Mutating a minibinder against a BlaI/MecI/CopY family regulator

The target is a BlaI/MecI/CopY family transcriptional regulator from Alphaproteobacteria: MTPLPNPPELILLKALWAHGDMPVRRLHDVCASDLGWSFSSTRKTIDRMADKGFVSVHKGSGPAKVSARVSKTTTLARMARAFFGQVLEVDGPLPATAFSGSRLLSDEELDELEGLLDLRDH

The starting binder is: MISEEEIDRRILEAFLEIAKEEGVSEEVIEDVKEFFRKLSDEGDDPLSKFAYLYVFLWQQIQKERKEKR

Here is the predicted structure of the unmutated complex.
Amino acid sequence: MTPLPNPPELILLKALWAHGDMPVRRLHDVCASDLGWSFSSTRKTIDRMADKGFVSVHKGSGPAKVSARVSKTTTLARMARAFFGQVLEVDGPLPATAFSGSRLLSDEELDELEGLLDLRDH
Amino acid sequence: MISEEEIDRRILEAFLEIAKEEGVSEEVIEDVKEFFRKLSDEGDDPLSKFAYLYVFLWQQIQKERKEKR
Repeated sequence: MTPLPNPPELILLKALWAHGDMPVRRLHDVCASDLGWSFSSTRKTIDRMADKGFVSVHKGSGPAKVSARVSKTTTLARMARAFFGQVLEVDGPLPATAFSGSRLLSDEELDELEGLLDLRDH
Repeated sequence: MISEEEIDRRILEAFLEIAKEEGVSEEVIEDVKEFFRKLSDEGDDPLSKFAYLYVFLWQQIQKERKEKR
């Protein structure tokens, strides 16, 4: 079972989802105020995220680039399933309106998320 | 069927429980409640509130542990 991202990993993924692939240094700079730690700590975290399958670090002729390997909607669906189902003990499908007006998701991403959460249940 | 209000209540309760287990100060507890209220005032949905609280509490715990050293 693929682990869920912890908070700093989610911060880094959010930057990649919002801005696309970027060099490791740039990813750190974008996230530094939210993370509150050094470049070396960010680099170690990225390496662990690569081991977990959350990102790829691509080393070409230029600076190493980081790409998200997990999508925003799939990751949020997995986190919602784990959190709402097991932590909050919410049974059955969540109403679609629980996601309306989200600053986190576009309308298209919301539609995809609803499918992933099996909101139209069997 | 569970209401959005009930989901919100359970989200906040879960994060306050986590915060108390981490041994954070009462100031952090109140900051979590205030942050949740602001998300509600801005009309954020339960999923967004979960995601924002998940990061916010971690940030508060990191700051408090750093200050206690």

All structures and binding outcomes here are computed by a model, and none is measured in the laboratory.

Step 1. The starting binder is the reference. Ile7, in its first helix, grazes the target's Phe84, Leu88 and Leu94. What does mutating Ile7 to Tyr do?

Result: Predicted affinity decreases, and the complex cannot be modelled reliably. A rigid ring with a hydroxyl may fit poorly among these nonpolar side chains.

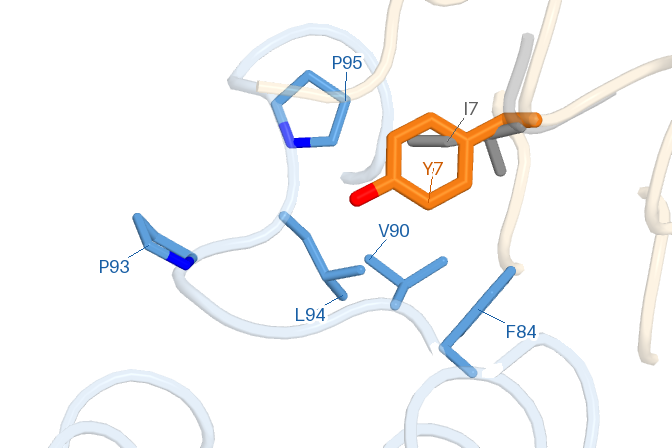
Ile7 to Tyr near Phe84, Pro93, Leu94 and Pro95, with the old side chain gray, the new one orange and target residues blue. Here and below, any dashes link polar atoms that lie close in one sampled model; the text follows the consensus of the predictions, so the two can differ.

Step 2. Glu4, in the same helix, only brushes the target's Thr97. How does Glu4 to Val fare?

Result: The mutant is predicted to bind better and becomes the reference. Val4 rests against Thr97, whose methyl group probably suits a small nonpolar neighbor better than a charged one.

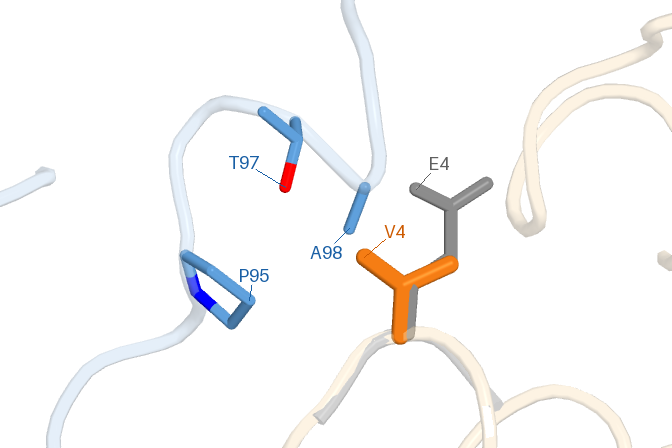
Glu4 to Val beside target Pro95, Thr97 and Ala98.

Step 3. Ile11, also in the first helix, leans on the target's Phe84. What follows from Ile11 to Thr?

Result: Predicted affinity increases, so Thr11 is kept. Its contact is with the target's Phe83 instead, suggesting that a shorter side chain settles more easily beside these rings.

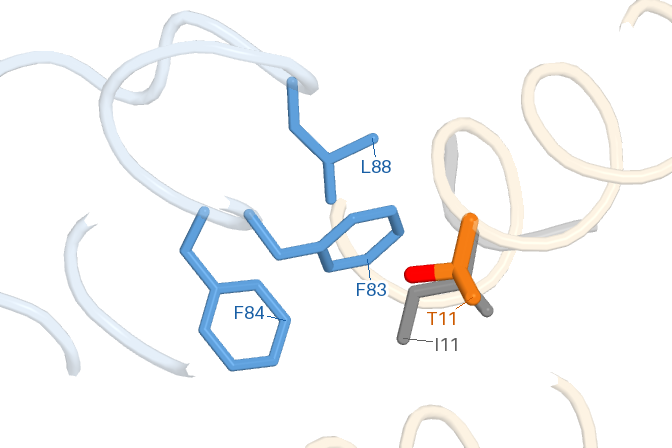
Ile11 to Thr with target Phe83, Phe84 and Leu88.

Step 4. Thr11 now touches the target's Phe83. What about Thr11 to Met?

Result: This version is predicted to bind worse, and Thr11 stays. Met11 also touches Phe83, so contacts do not explain the difference, though a preference for small residues would fit.

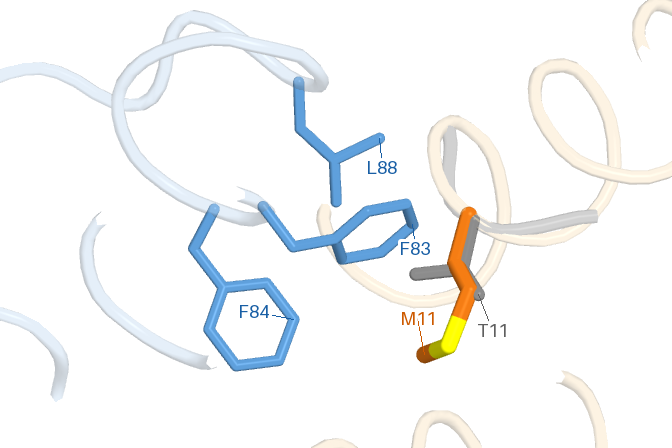
Thr11 to Met with target Phe83, Phe84 and Leu88.

Step 5. A turn further along, the binder's Phe15 also meets the target's Phe83. What is the effect of Phe15 to Val?

Result: Predicted affinity decreases sharply, with no dependable placement of the binder. Valine is probably too short to replace the contact between rings.

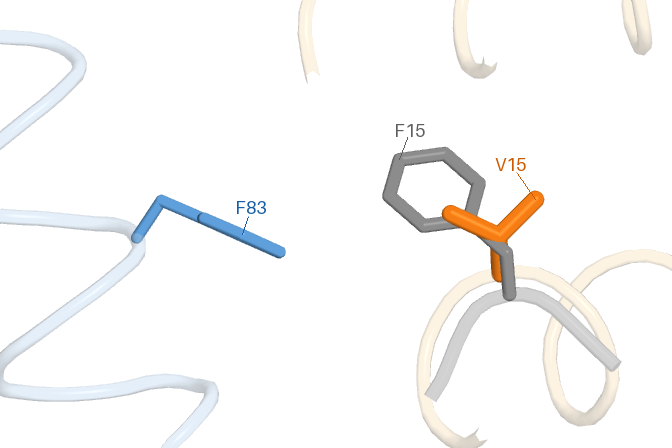
Phe15 to Val beside target Phe83.

Step 6. Arg10, in the first helix, lies against the target's Leu88 and hydrogen bonds to its backbone. In the third helix, Tyr52 skims target Arg103 and Leu104, Val55 touches target Ile11, and Lys66 grazes target Gly36. How do Arg10 to Asp, Tyr52 to Asn, Val55 to Ile and Lys66 to Tyr act together?

Result: The combination is predicted to bind much worse, and its position is uncertain. Aspartate cannot donate arginine's hydrogen bond, but no single mutation can be blamed.

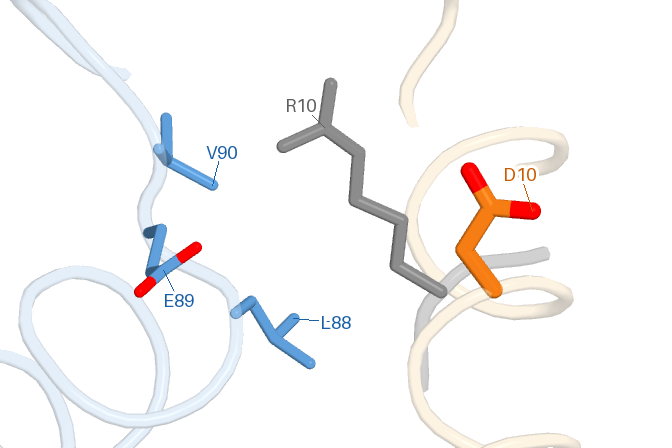
Arg10 to Asp, overlaid on the reference pose, near target Leu88, Glu89 and Val90.

Step 7. The binder's Met1 touches target Pro95, and Pro46, opening the third helix, touches target Ala98. Tyr52 and Lys66 keep their light contacts. What comes of Met1 to Ser, Pro46 to Ala, Tyr52 to Asp and Lys66 to Arg?

Result: Predicted affinity decreases greatly, and no trustworthy complex emerges. Lost nonpolar surface may contribute, although the individual effects are unknown.

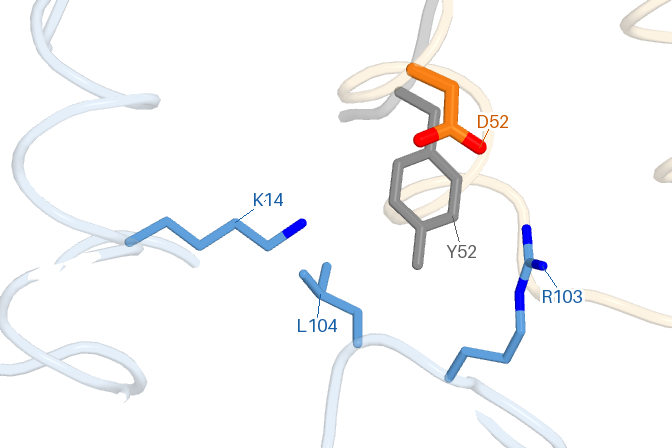
Tyr52 to Asp, overlaid on the reference pose, near target Lys14, Arg103 and Leu104.

Step 8. The binder's Ile2, Val4 and Ala14 contact target Val90, Thr97 and Phe83, respectively. What happens with Ile2 to Val, Val4 to Trp and Ala14 to Arg, plus Tyr52 to Val near target Leu104?

Result: The binder is predicted to bind far worse and cannot be placed with confidence. Tryptophan and arginine could crowd sites that held small residues, but neither is tested alone.

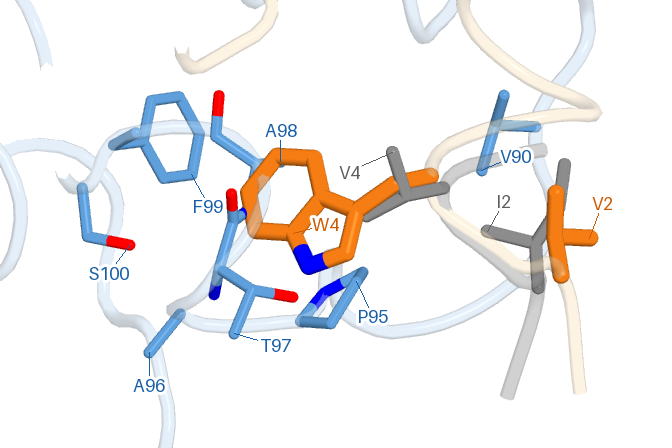
Val4 to Trp and Ile2 to Val, overlaid on the reference pose, near target Val90, Pro95 and Thr97.

Step 9. Leu47, early in the third helix, touches the target's Phe84 and Phe99 and shares a backbone hydrogen bond with target Ala98. How does Leu47 to Phe compare?

Result: Predicted affinity increases, making this the reference. Phe47 keeps those interactions and also reaches target Leu76, Ala80 and Leu104, apparently filling a hydrophobic pocket more completely. Elsewhere, binder Met1 gains contact with target Pro93, while binder Ala14 loses target Phe83.

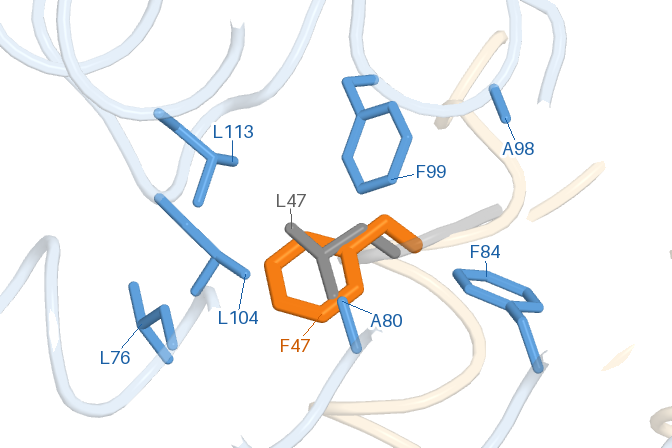
Leu47 to Phe among target Leu76, Ala80, Phe84, Phe99 and Leu104.

Step 10. Next door, Ser48 hydrogen bonds to the target's Ser102 and touches its Leu104. What does Ser48 to Asp bring?

Result: The mutant is predicted to bind worse and is set aside. Asp48 retains both interactions and adds a hydrogen bond to the backbone of target Arg103. Binder Asp45 gains one to the backbone of target Ser100, but Phe47 loses target Leu104. That loss, or repulsion between Asp48 and Asp45, may outweigh the new bonds.

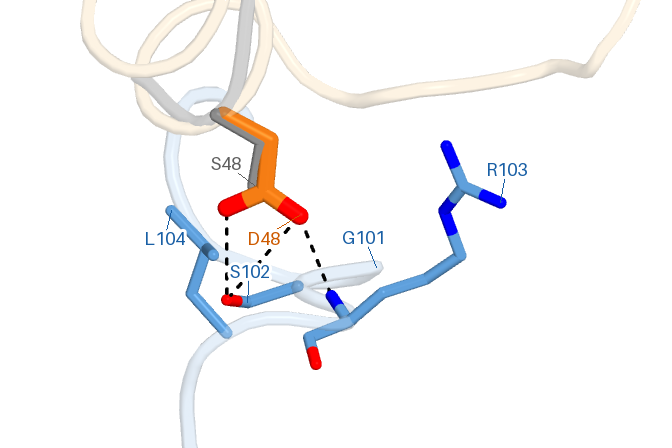
Ser48 to Asp beside target Ser102, Arg103 and Leu104.

Step 11. Trp58, later in the third helix, covers the target's Pro7, Pro8, Ile11, Leu35 and Trp37. What is expected from Trp58 to Ile?

Result: Predicted affinity decreases steeply, leaving the binding arrangement unresolved. Isoleucine is hydrophobic but probably cannot span this patch as the broad indole ring does.

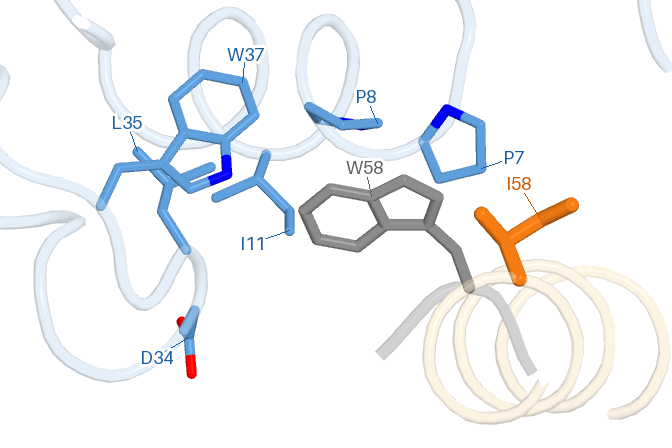
Trp58 to Ile among target Pro7, Pro8, Ile11, Leu35 and Trp37.

Step 12. Glu42, in the second helix, forms a salt bridge with target Arg103, and binder Tyr52 now rests on target Arg103 and Leu104. Phe47 and Trp58 occupy their hydrophobic sites. How do Glu42 to Met, Phe47 to Lys, Tyr52 to Ala and Trp58 to Arg fare?

Result: Together they are predicted to bind much worse, without a credible pose. Charges in both hydrophobic sites are plausible causes, inseparable here from the lost salt bridge and tyrosine ring.

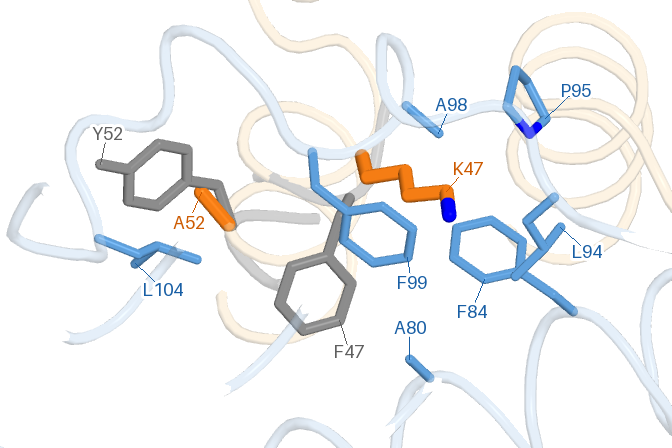
Phe47 to Lys and Tyr52 to Ala, overlaid on the reference pose, near target Phe84, Phe99 and Leu104.

Step 13. Gln59, in the third helix, hydrogen bonds to the backbone of target Asp34. Binder Thr11, Tyr52 and Val55 touch target Phe83, Leu104 and Ile11, respectively. What follows from Thr11 to Trp, Tyr52 to Trp, Val55 to Tyr and Gln59 to Arg?

Result: A large decrease in affinity is predicted, and the modelled complex is unreliable. Every replacement is bulkier, so crowding is a reasonable guess.

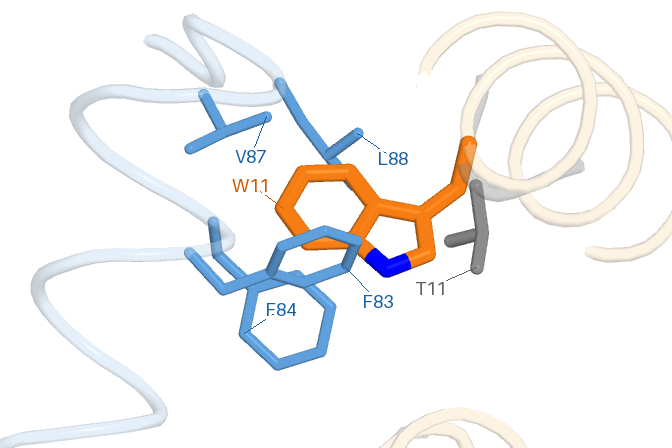
Thr11 to Trp, overlaid on the reference pose, near target Phe83, Phe84, Val87 and Leu88.

Step 14. In the third helix, Phe50 contacts target Met79 and Phe83. Tyr54 hydrogen bonds to the backbone of target Pro5 and lies against Asn6, Pro7, Leu10 and Met79. Binder Met1 touches target Pro93 and Pro95, and Lys66 now bonds to the backbone of target Gly36. What do Met1 to Phe, Phe50 to Trp, Tyr54 to Phe and Lys66 to Glu do?

Result: This set is predicted to bind far worse, with no clear placement. It removes the hydrogen bond donors at 54 and 66, though the larger ring at 50 could also matter.

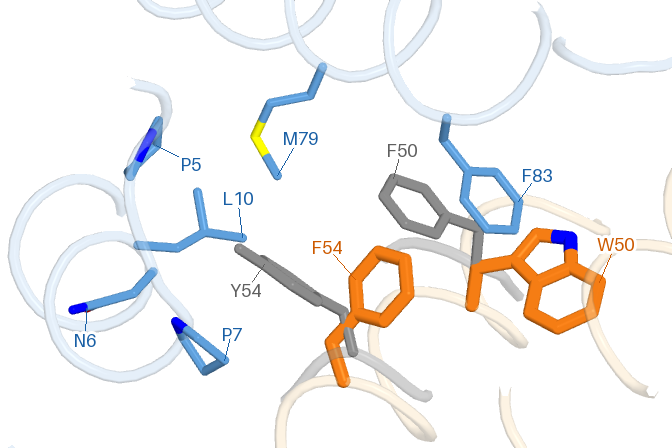
Tyr54 to Phe and Phe50 to Trp, overlaid on the reference pose, near target Pro5, Pro7, Met79 and Phe83.

Step 15. The binder's Arg10, Glu42, Trp58 and Gln59 still engage target Leu88, Arg103, the Trp37 patch and Asp34, respectively. What about Arg10 to Val, Glu42 to Asp, Trp58 to Asp and Gln59 to Glu?

Result: Predicted affinity decreases heavily, and the pose is doubtful. Losing Trp58 might suffice, given step 11, but hydrogen bond donors at 10 and 59 disappear too.

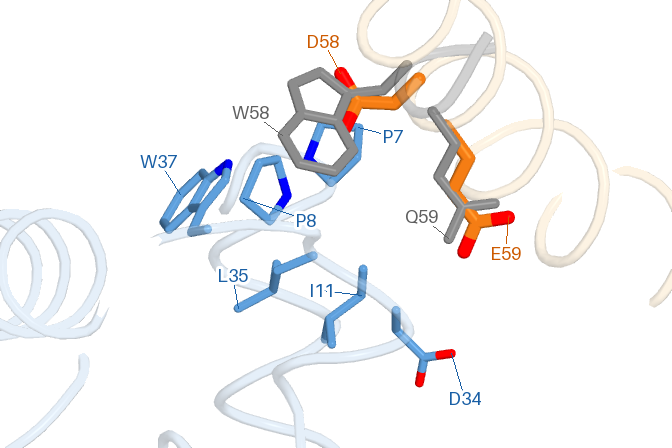
Trp58 to Asp and Gln59 to Glu near target Pro7, Asp34, Leu35 and Trp37.

Step 16. Arg10 both touches target Leu88 and bonds to its backbone. How does Arg10 to His perform?

Result: The mutant is predicted to bind much worse. His10 still touches Leu88, but the hydrogen bond is gone, and binder Met1 loses target Pro93. Histidine probably lacks the reach for that bond.

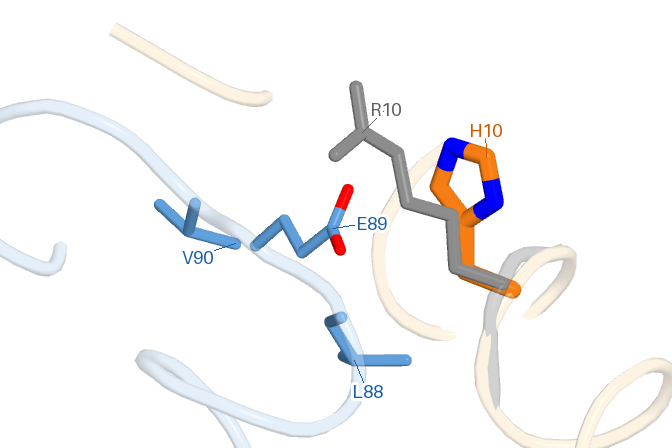
Arg10 to His near target Leu88, Glu89 and Val90.

Step 17. Binder Ile7 now sits against target Phe84 and Pro95. What does Ile7 to Met do?

Result: Predicted affinity is essentially unchanged, so Ile7 stays. Met7 keeps these contacts and adds target Ala98. The site seems to accept a flexible nonpolar chain more readily than tyrosine's ring.

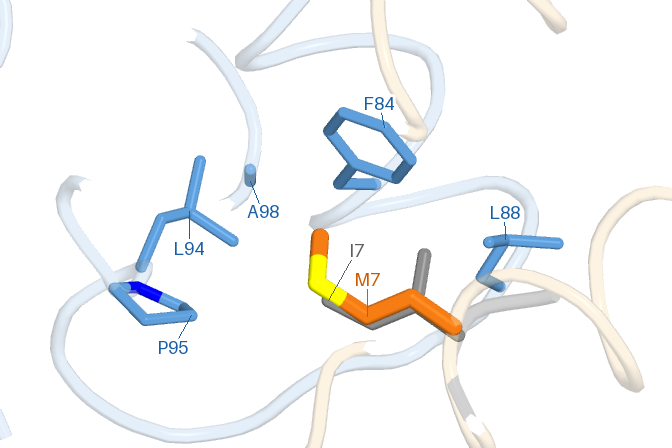
Ile7 to Met near target Phe84, Pro95 and Ala98.

Step 18. Binder Phe50 lies against target Met79 and Phe83. What is the outcome of Phe50 to Lys?

Result: Predicted affinity decreases sharply, and the model finds no convincing complex. Replacing the ring with a charge is probably costly on this nonpolar surface.

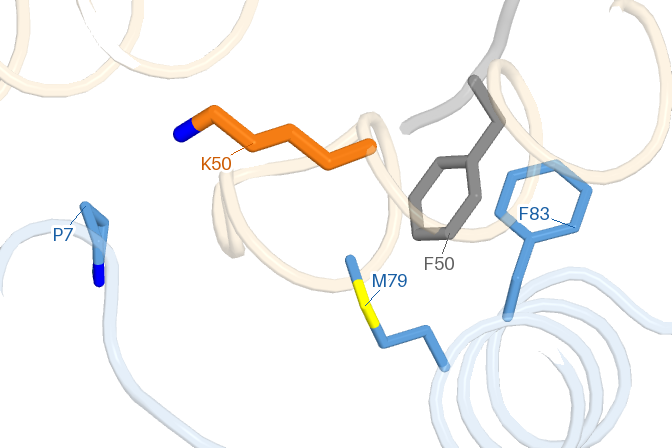
Phe50 to Lys near target Pro7, Met79 and Phe83.

Step 19. Asp45, in the loop before the third helix, contacts target Ala98, Phe99, Ser100 and Ser102, bonding to the Ser102 backbone. Binder Ser48 bonds to target Ser102, Ala51 grazes target Leu104, and Val55 touches target Ile11. How do Asp45 to Ser, Ser48 to Asp, Ala51 to Ile and Val55 to Ile combine?

Result: The design is predicted to bind better and becomes the reference. Ile51 reaches target Leu10, Met79 and Leu104, and Ile55 reaches target Leu10, Ile11 and Lys14. Asp48 hydrogen bonds to Ser102 and the backbones of Arg103 and Leu104, while Ser45 retains only Phe99. Binder Met1 loses target Pro93, and Phe47 loses target Leu104. Fuller hydrophobic contact may drive the gain, and removing Asp45 may accommodate Asp48, which lowers predicted affinity alone. No mutation can take individual credit.

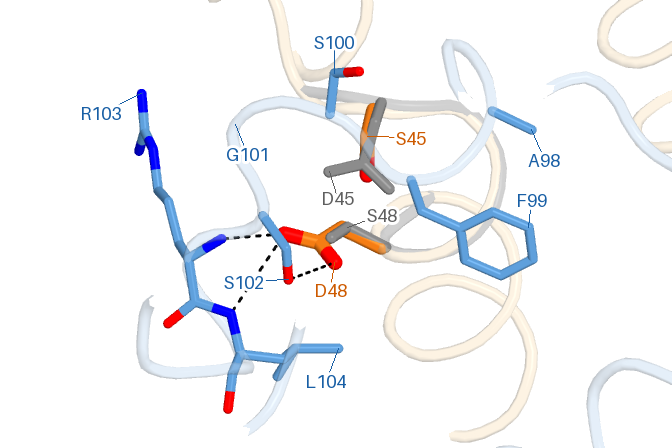
Asp45 to Ser and Ser48 to Asp beside target Phe99, Ser102, Arg103 and Leu104.

The best design carries Val4, Thr11, Ser45, Phe47, Asp48, Ile51 and Ile55. It has a confidently modelled interface and is predicted to bind far better than the start: MISVEEIDRRTLEAFLEIAKEEGVSEEVIEDVKEFFRKLSDEGDSPFDKFIYLYIFLWQQIQKERKEKR

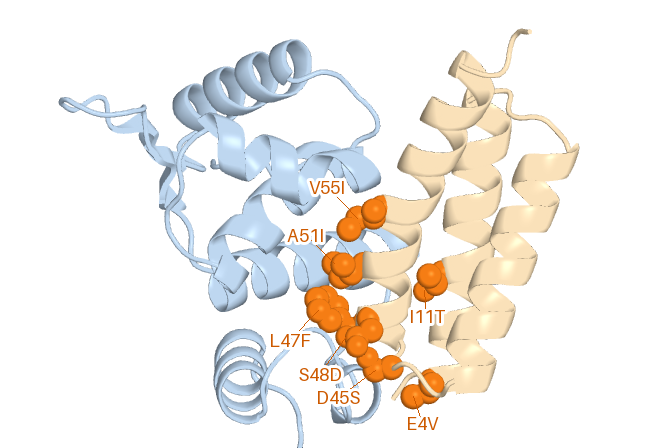
The final complex, with the target pale blue, the binder pale orange and side chains that differ from the start as orange spheres.

For this target, the predictions favor aromatic residues on its hydrophobic patches: binder Phe47 in the pocket by target Phe84 and Phe99, Phe15 and Phe50 against target Phe83, and Trp58 between target Pro7 and Trp37. In the first helix they favor a small Val4 and Thr11, Ile or Met at 7, and Arg10 reaching the backbone of target Leu88. Ile51, Ile55, Ser45 and Asp48 are favored only as a group. Binder Tyr54 and Gln59 supply hydrogen bonds to the target backbone, though neither is tested alone.

The predictions argue against shrinking binder Phe15 or Trp58, putting a charge at 50, shortening Arg10, placing Tyr at 7 or Met at 11, and introducing Asp48 by itself. Added contacts alone do not ensure an increase in predicted affinity.